The target is endoribonuclease YbeY from Alphaproteobacteria.

Target sequence: MDDDQVCSITGGDARVVIDLALADPAWLEDIPDAASTVERACLAALDKACRGPGLAVSLVLSDDDRVRRLNREWRTIDNATNVLSFPAIECRAGELPVPQPGLPADTAIELGDVVLARETVLREARDGAIPDEHHLSHLVVHGCLHLLGYDHEDEVGAETMEALERRVLDGLGIPDPYA

Starting minibinder sequence: MRAEEAVREVLREHGLNPDVPIVVKLEYARVLSARLEERGPYMVVEKYLLSDEGEPHIVFVYIPKEDLR

Backbone model:
């Protein structure tokens, strides 16, 4: 019973803010439930990964062109352009985010931004024969865990992050994306 | 209207305590619509708004029910 306890915001004692920017309105044409899909995936990731403080996340439903420009301007690594994460604070995986000094004690902690590239996300789902909503949910969870300090830089970190992603997605009824 | 005040206004309209601490990143926005939903231990305010640059946003604010009574 105690070993299932991870960070839970749905326990009703902390405020959560999810700001979803529709930078590319074509998302709603391609995935009519995109907004609720992103909201639920984000909340599930925060709930599973972080216990205690109120949190705020910004999600941007964008396009490939804007994501590629952001990737060149702000990151030197030429990696996949399906999702980018821009942390507003330094977090370490498994540790509570630290509030910014000078803000009221009950202020939600701004974690940062997750930006999604519509065309790439849809193409990957199609290529992998994965429902669009499942792939979108996975990438949102992935981006949110990056904001919380998880990464894939070594084998232990990658295994830890992937295991948490599987647990979050299982709670959403989404099959293991790493199988 | 500030996005934060739009949340308080929705709470007042439903007879709930509006004096909870709420901070929303987007301070200046035109609120197009808002609705209130109950989800377990939370009341959730869902706001459709435009930023100062005209970009559409949907903002979800999860507020513990205990804070609203």
């Amino acid at each position: 019973m105690d070993d299932d306890q991870v960070c839970s915001i749905t326990g009703g004692d902390a405020r959560v803010v999810i700001d979803l920017a529709l930078a590319d309105p074509a998302w709603l044409e391609d995935i009519p439930d995109a907004a609720s899909t992103v909201e639920r995936a984000c909340l599930a990731a925060l709930d599973k990964a972080c216990r205690g403080p109120g949190l705020a996340v910004s999600l941007v439903l964008s396009d490939d062109d804007r994501v590629r420009r952001l990737n060149r301007e702000w990151r030197t690594i030429d990696n996949a352009t399906n999702v980018l994460s821009f942390p507003a604070i330094e977090c370490r995986a498994g540790e509570l985010p630290v509030p910014q000094p000078g803000l009221p004690a009950d202020t939600a902690i701004e974690l940062g931004d997750v930006v999604l590239a519509r065309e790439t996300v849809l193409r990957e789902a199609r290529d992998g024969a994965i429902p669009d909503e499942h792939h979108l949910s996975h990438l949102v969870v992935h981006g949110c865990l990056h904001l919380l300090g998880y990464d894939h830089e070594d084998e232990v970190g990658a295994e830890t992050m992937e295991a948490l992603e599987r647990r979050v997605l299982d709670g959403l009824g989404i099959p293991d994306p790493y199988a | 209207m500030r996005a934060e005040e739009a949340v308080r206004e929705v709470l007042r309209e439903h007879g709930l305590n509006p004096d909870v601490p709420i901070v929303v990143k987007l301070e200046y926005a035109r609120v197009l619509s808002a609705r209130l939903e109950e989800r377990g231990p939370y009341m959730v305010v869902e706001k459709y708004l435009l930023s100062d640059e005209g970009e559409p946003h949907i903002v979800f604010v999860y507020i513990p029910k205990e804070d609203l009574r």

All structures and binding outcomes described here are computed, not measured.

Trial 1 applies Tyr42→Lys/Tyr62→Asp to the starting binder, and predicted affinity falls sharply. Binder Tyr62, on strand 3, normally pairs its backbone with target Val16, rests against Leu43 and hydrogen-bonds to Glu39, while binder Tyr42, on strand 2, meets target Gly12 and Ala14. The variant cannot be placed reliably on the target. Lost aromatic packing is a plausible cause, but neither swap is isolated.

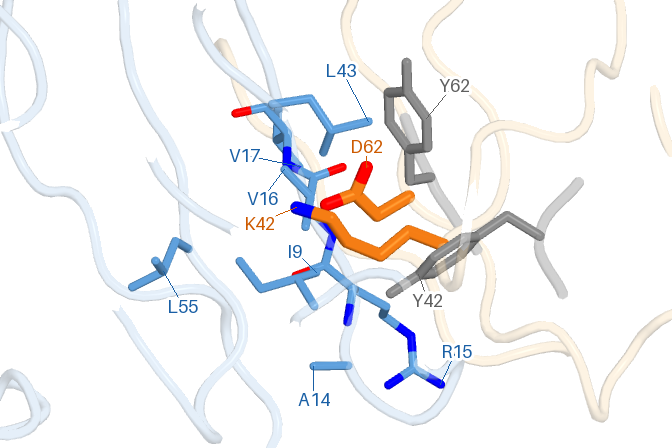
Tyr42→Lys/Tyr62→Asp is overlaid on the earlier pose, with old side chains gray, new ones orange and target residues, including Ala14, Val16 and Leu43, blue. Each close-up shows one of several predicted models, with close polar atoms joined by dashes; the text counts only contacts that most of the models share.

Trial 2, Lys25→Thr/Pro64→Arg, ranks lower than the start. Binder loop residue Lys25 forms salt bridges with target Glu110 and Asp113 and a hydrogen bond with Ser58; the short, neutral threonine only grazes Glu110. Binder Pro64 lies against the target's Gly12–Arg15 stretch, which arginine scarcely reaches. Either loss could account for the decline.

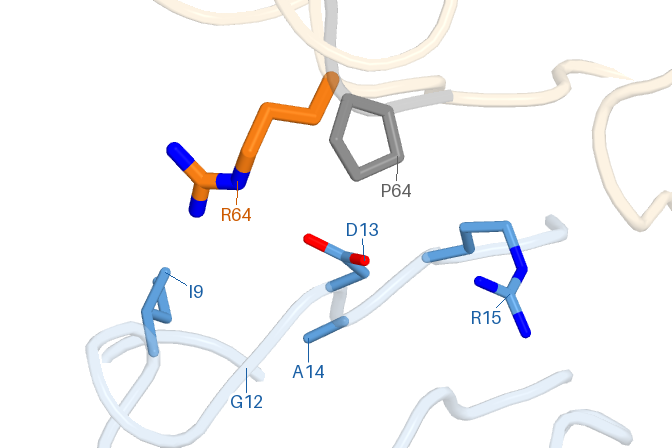
Pro64→Arg is shown beside target Gly12, Asp13, Ala14 and Arg15.

In trial 3, His57→Trp is predicted to diminish binding. On binder strand 3, histidine hydrogen-bonds to target Asp19 and leans on Ala21. The larger indole may not fit here, although the variant yields no dependable bound structure to check this against.

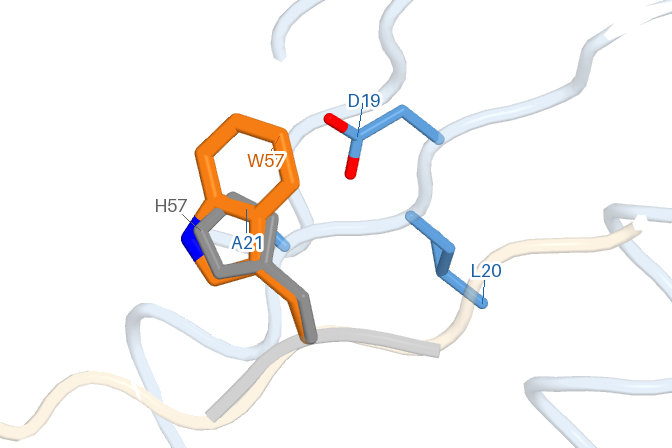
His57→Trp is overlaid on the earlier pose near target Asp19, Leu20 and Ala21.

Trial 4 introduces Leu16→Phe/Ile58→Leu, and predicted affinity rises, making this variant the working design. Binder Leu58 keeps the strand 3 backbone pairing with target Leu20 and adds packing against Leu22, perhaps because its branch sits farther from the backbone. Binder loop position 16 has no persistent target contact before or after. The benefit cannot be assigned to either swap alone.

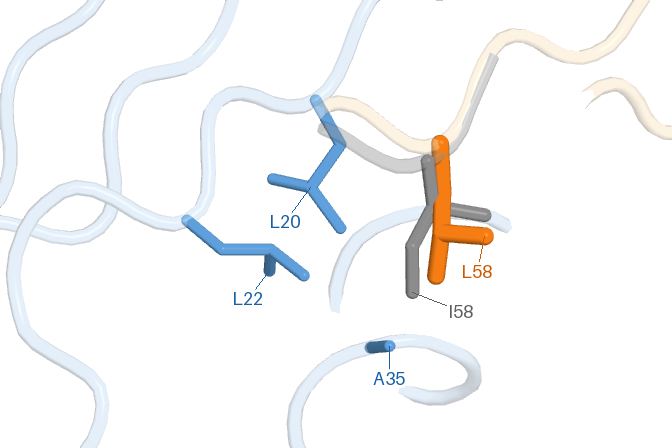
Ile58→Leu is shown with target Leu20, Leu22 and Ala35.

Lys47→Ile, in trial 5, is predicted to boost binding greatly and is carried forward. Neither side chain at this strand 2 position steadily touches the target, yet the binder shifts. Its Val20 now meets target Asp13, and its Val23 trades target Val17 for Ala56 and Glu110, while its Pro21 loses a backbone hydrogen bond to target Arg15. Isoleucine favors strands and may act through the binder's own fold; direct contacts do not explain the gain.

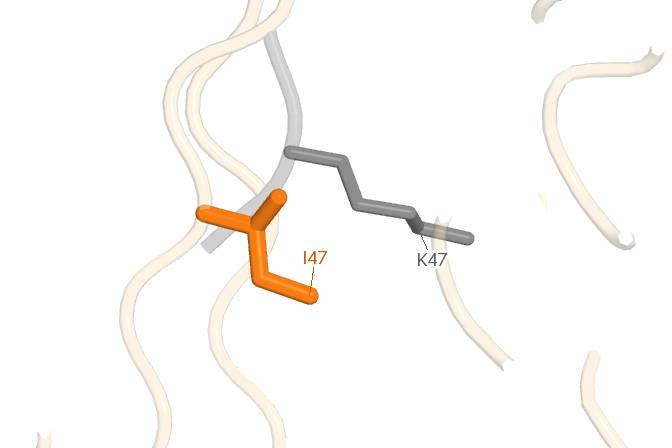
Lys47→Ile is shown with no target residue near enough to draw.

Trial 6 combines His57→Phe/Ile63→Phe and ranks lower than the working design. Binder Phe57 still touches target Ala21 but cannot hydrogen-bond to Asp19. Farther along strand 3, Phe63 adds target Ala14 to its contacts, while binder Pro56 loses backbone pairing with target Leu22. Together with trial 3, this suggests that position 57 suits a compact polar ring, though the second swap may contribute.

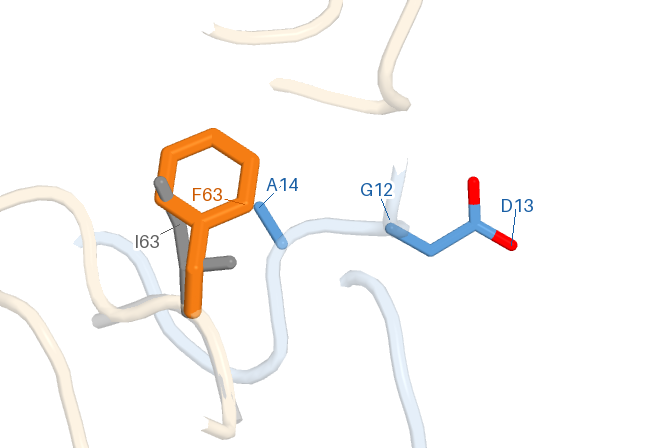
Ile63→Phe is shown beside target Gly12, Asp13 and Ala14.

In trial 7, Glu13→Asp/Leu68→Thr leaves predicted affinity essentially unchanged and is not kept. Binder position 13, in the helix, has no lasting target contact in either form. Binder loop residue Leu68 touches target Ile9 and threonine does not, so that contact appears dispensable or is offset by small rearrangements elsewhere.

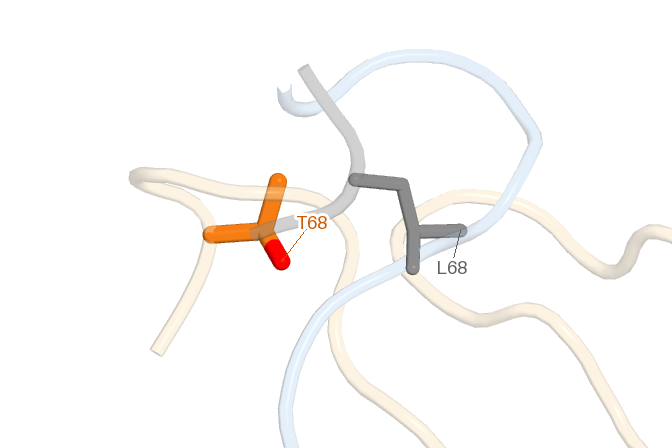
Leu68→Thr is shown with the old binder overlaid on the new pose and no target residue within drawing range.

Trial 8, Leu58→Glu, is predicted to be damaging. Backbone pairing with target Leu20 survives, but the binder moves: its Val23 leaves target Ala56 and Glu110, while its Glu55 gains a salt bridge with target Arg66. A carboxylate probably suits the nonpolar surroundings of target Leu20 and Leu22 less well than leucine or isoleucine does.

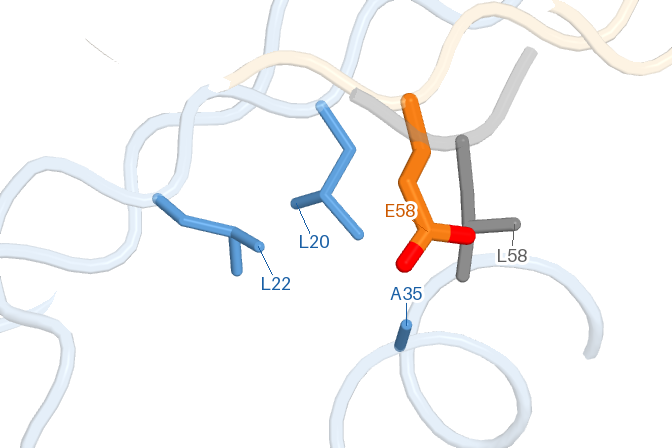
Leu58→Glu is shown with target Leu20, Leu22 and Ala35.

With Val59→Trp in trial 9, predicted affinity falls. Tryptophan preserves this strand 3 position's packing against target Asp19 and even adds a hydrogen bond to it. However, the binder shifts, and its Val20 and Val23 lose the contacts gained in trial 5. Accommodating the bulky ring seems to cost more than the new bond returns.

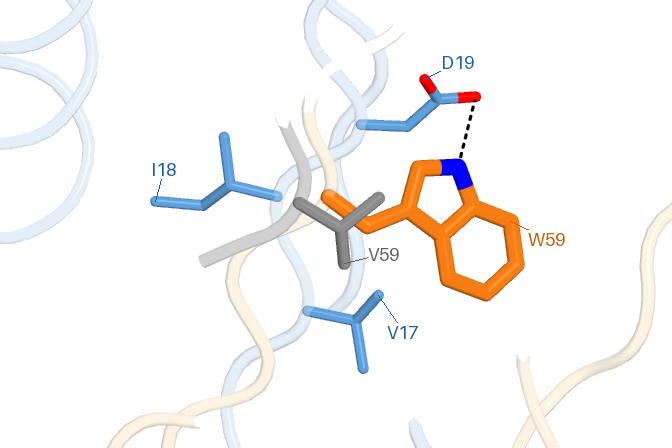
Val59→Trp is shown beside target Val17, Ile18 and Asp19.

Trial 10, Pro21→Arg, ranks higher and becomes the working design. In this binder loop, proline only brushes target Asp106 and Ala108. Arginine makes a salt bridge and a backbone hydrogen bond with target Asp13, and lies against Pro53, Gly54 and Asp106–Ala108. Its length and positive charge probably let it span neighboring target loops that carry acidic residues.

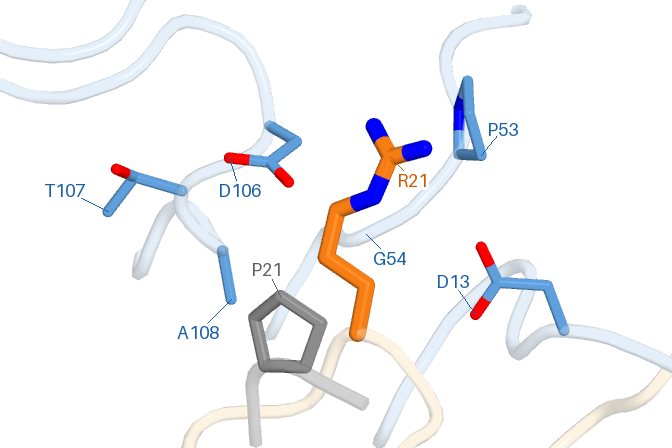
Pro21→Arg is shown among target Asp13, Pro53, Gly54 and Asp106–Ala108.

In trial 11, Asn17→Asp/Phe60→Arg is predicted to diminish binding severely. Binder loop position 17 loses backbone pairing with target Thr10. On binder strand 3, Arg60 stays paired with target Ile18 and gains a salt bridge to Glu39, but gives up phenylalanine's packing against Ile18 and Leu20. The new charge pair apparently cannot offset these losses, whose separate shares are unknown.

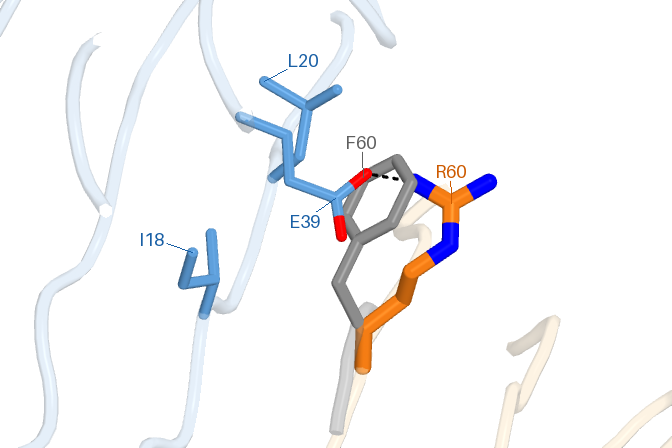
Phe60→Arg is shown with target Ile18, Leu20 and Glu39.

Pro56→Leu, in trial 12, ranks far lower. Both residues pair their backbone with target Leu22 and rest against it, so the contacts leave the result unexplained. Proline's rigid ring may help shape this end of binder strand 3.

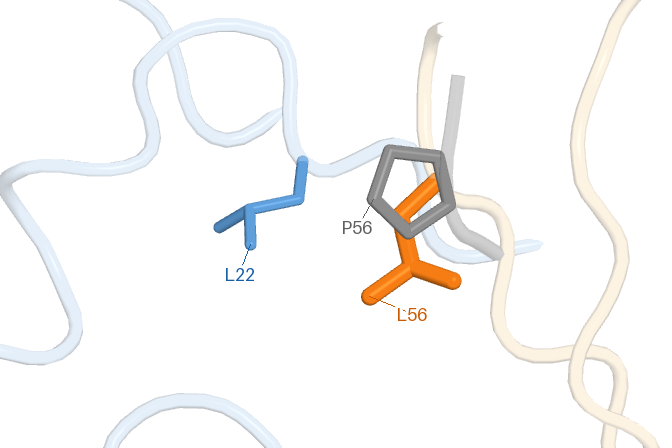
Pro56→Leu is shown beside target Leu22.

Trial 13 makes the swap Arg21→Val, and predicted affinity falls steeply. Valine holds no stable target contact, forfeiting the bonds to target Asp13 and the packing across the adjacent loops. Like proline, it is short and uncharged, which supports the inference that reach and charge matter here.

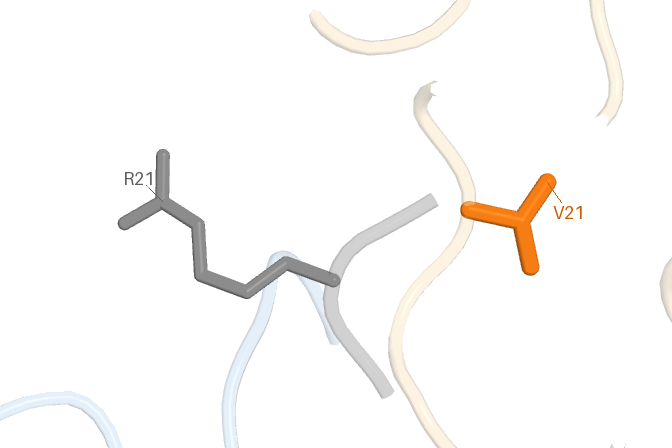
Arg21→Val is shown with the old binder overlaid on the new pose and no target residue close enough to draw.

In trial 14, Glu37→Gln/Tyr62→Trp is predicted to be highly damaging. Binder Glu37, on strand 1, has only a glancing contact with target Arg40 to lose. Binder Trp62 retains the backbone pairing and the hydrogen bond to target Glu39 but no longer packs against Ile18, and binder Arg21 loses its bonds to target Asp13. The larger ring may disturb the fit, although its effect is not isolated.

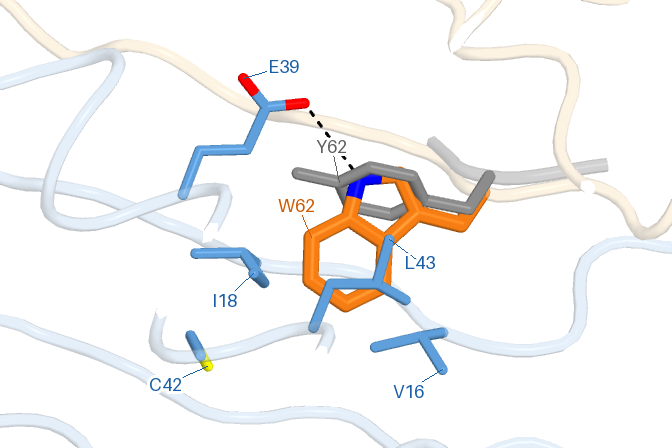
Tyr62→Trp is shown among target Val16, Ile18, Glu39 and Leu43.

Trial 15, Lys25→Asn, ranks far lower than the working design. Asparagine hydrogen-bonds with target Asp19 and Ser58, but the salt bridges to Glu110 and Asp113 disappear, and binder Arg21 again lets go of target Asp13. Consistent with the threonine of trial 2, a short neutral side chain seems a poor match for this acidic patch.

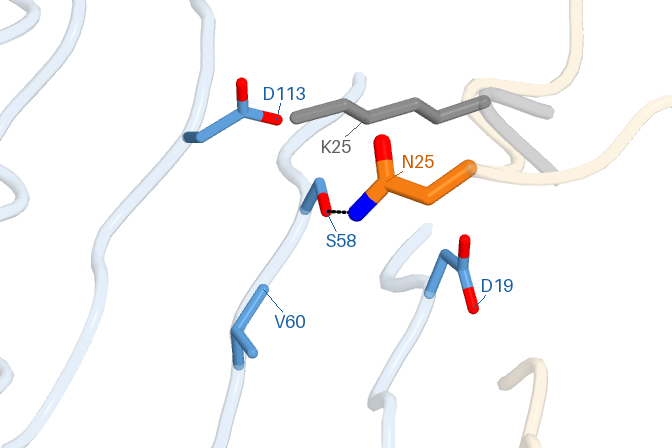
Lys25→Asn is shown near target Asp19, Ser58 and Asp113, with the old binder overlaid on the new pose.

The best design overall is that of trial 10, carrying Leu16→Phe/Pro21→Arg/Lys47→Ile/Ile58→Leu. It ranks far higher than the start, and its interface is modelled with confidence.

Final sequence: MRAEEAVREVLREHGFNPDVRIVVKLEYARVLSARLEERGPYMVVEIYLLSDEGEPHLVFVYIPKEDLR

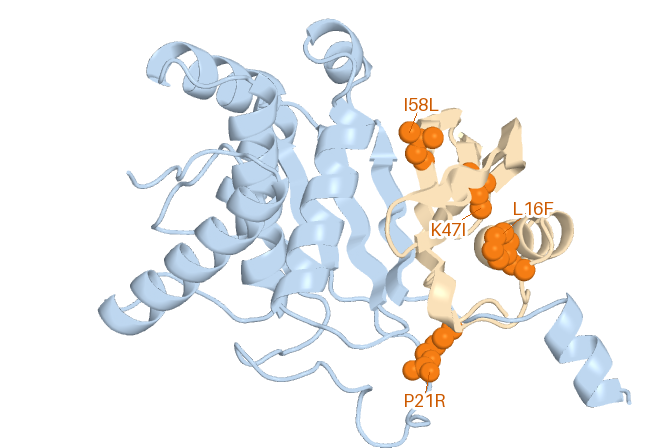
The final complex is shown with the target pale blue, the binder pale orange and side chains that differ from the start as orange spheres.

The predictions favor a binder whose strand 3 pairs, through positions 56, 58, 60 and 62, with the target backbone from Arg15 to Leu22. Along that strand they prefer proline at 56, histidine at 57 facing target Asp19, an aliphatic residue such as leucine at 58, and compact valine at 59. Binder Phe60 and Tyr62 cover the nonpolar surface of target Val16, Ile18, Leu20 and Leu43, though support for both comes from paired swaps.

Beside the strand, the predictions favor long, positive binder side chains: Arg21 for target Asp13, and Lys25 for target Glu110 and Asp113. Isoleucine is strongly preferred to lysine at binder position 47, despite making no steady target contact. They disfavor short neutral residues at 21 or 25, negative charge at 58, tryptophan at 57 or 59, and leucine at 56. A new hydrogen bond or salt bridge is not predicted to pay when it comes at the expense of the existing packing and charge pairs.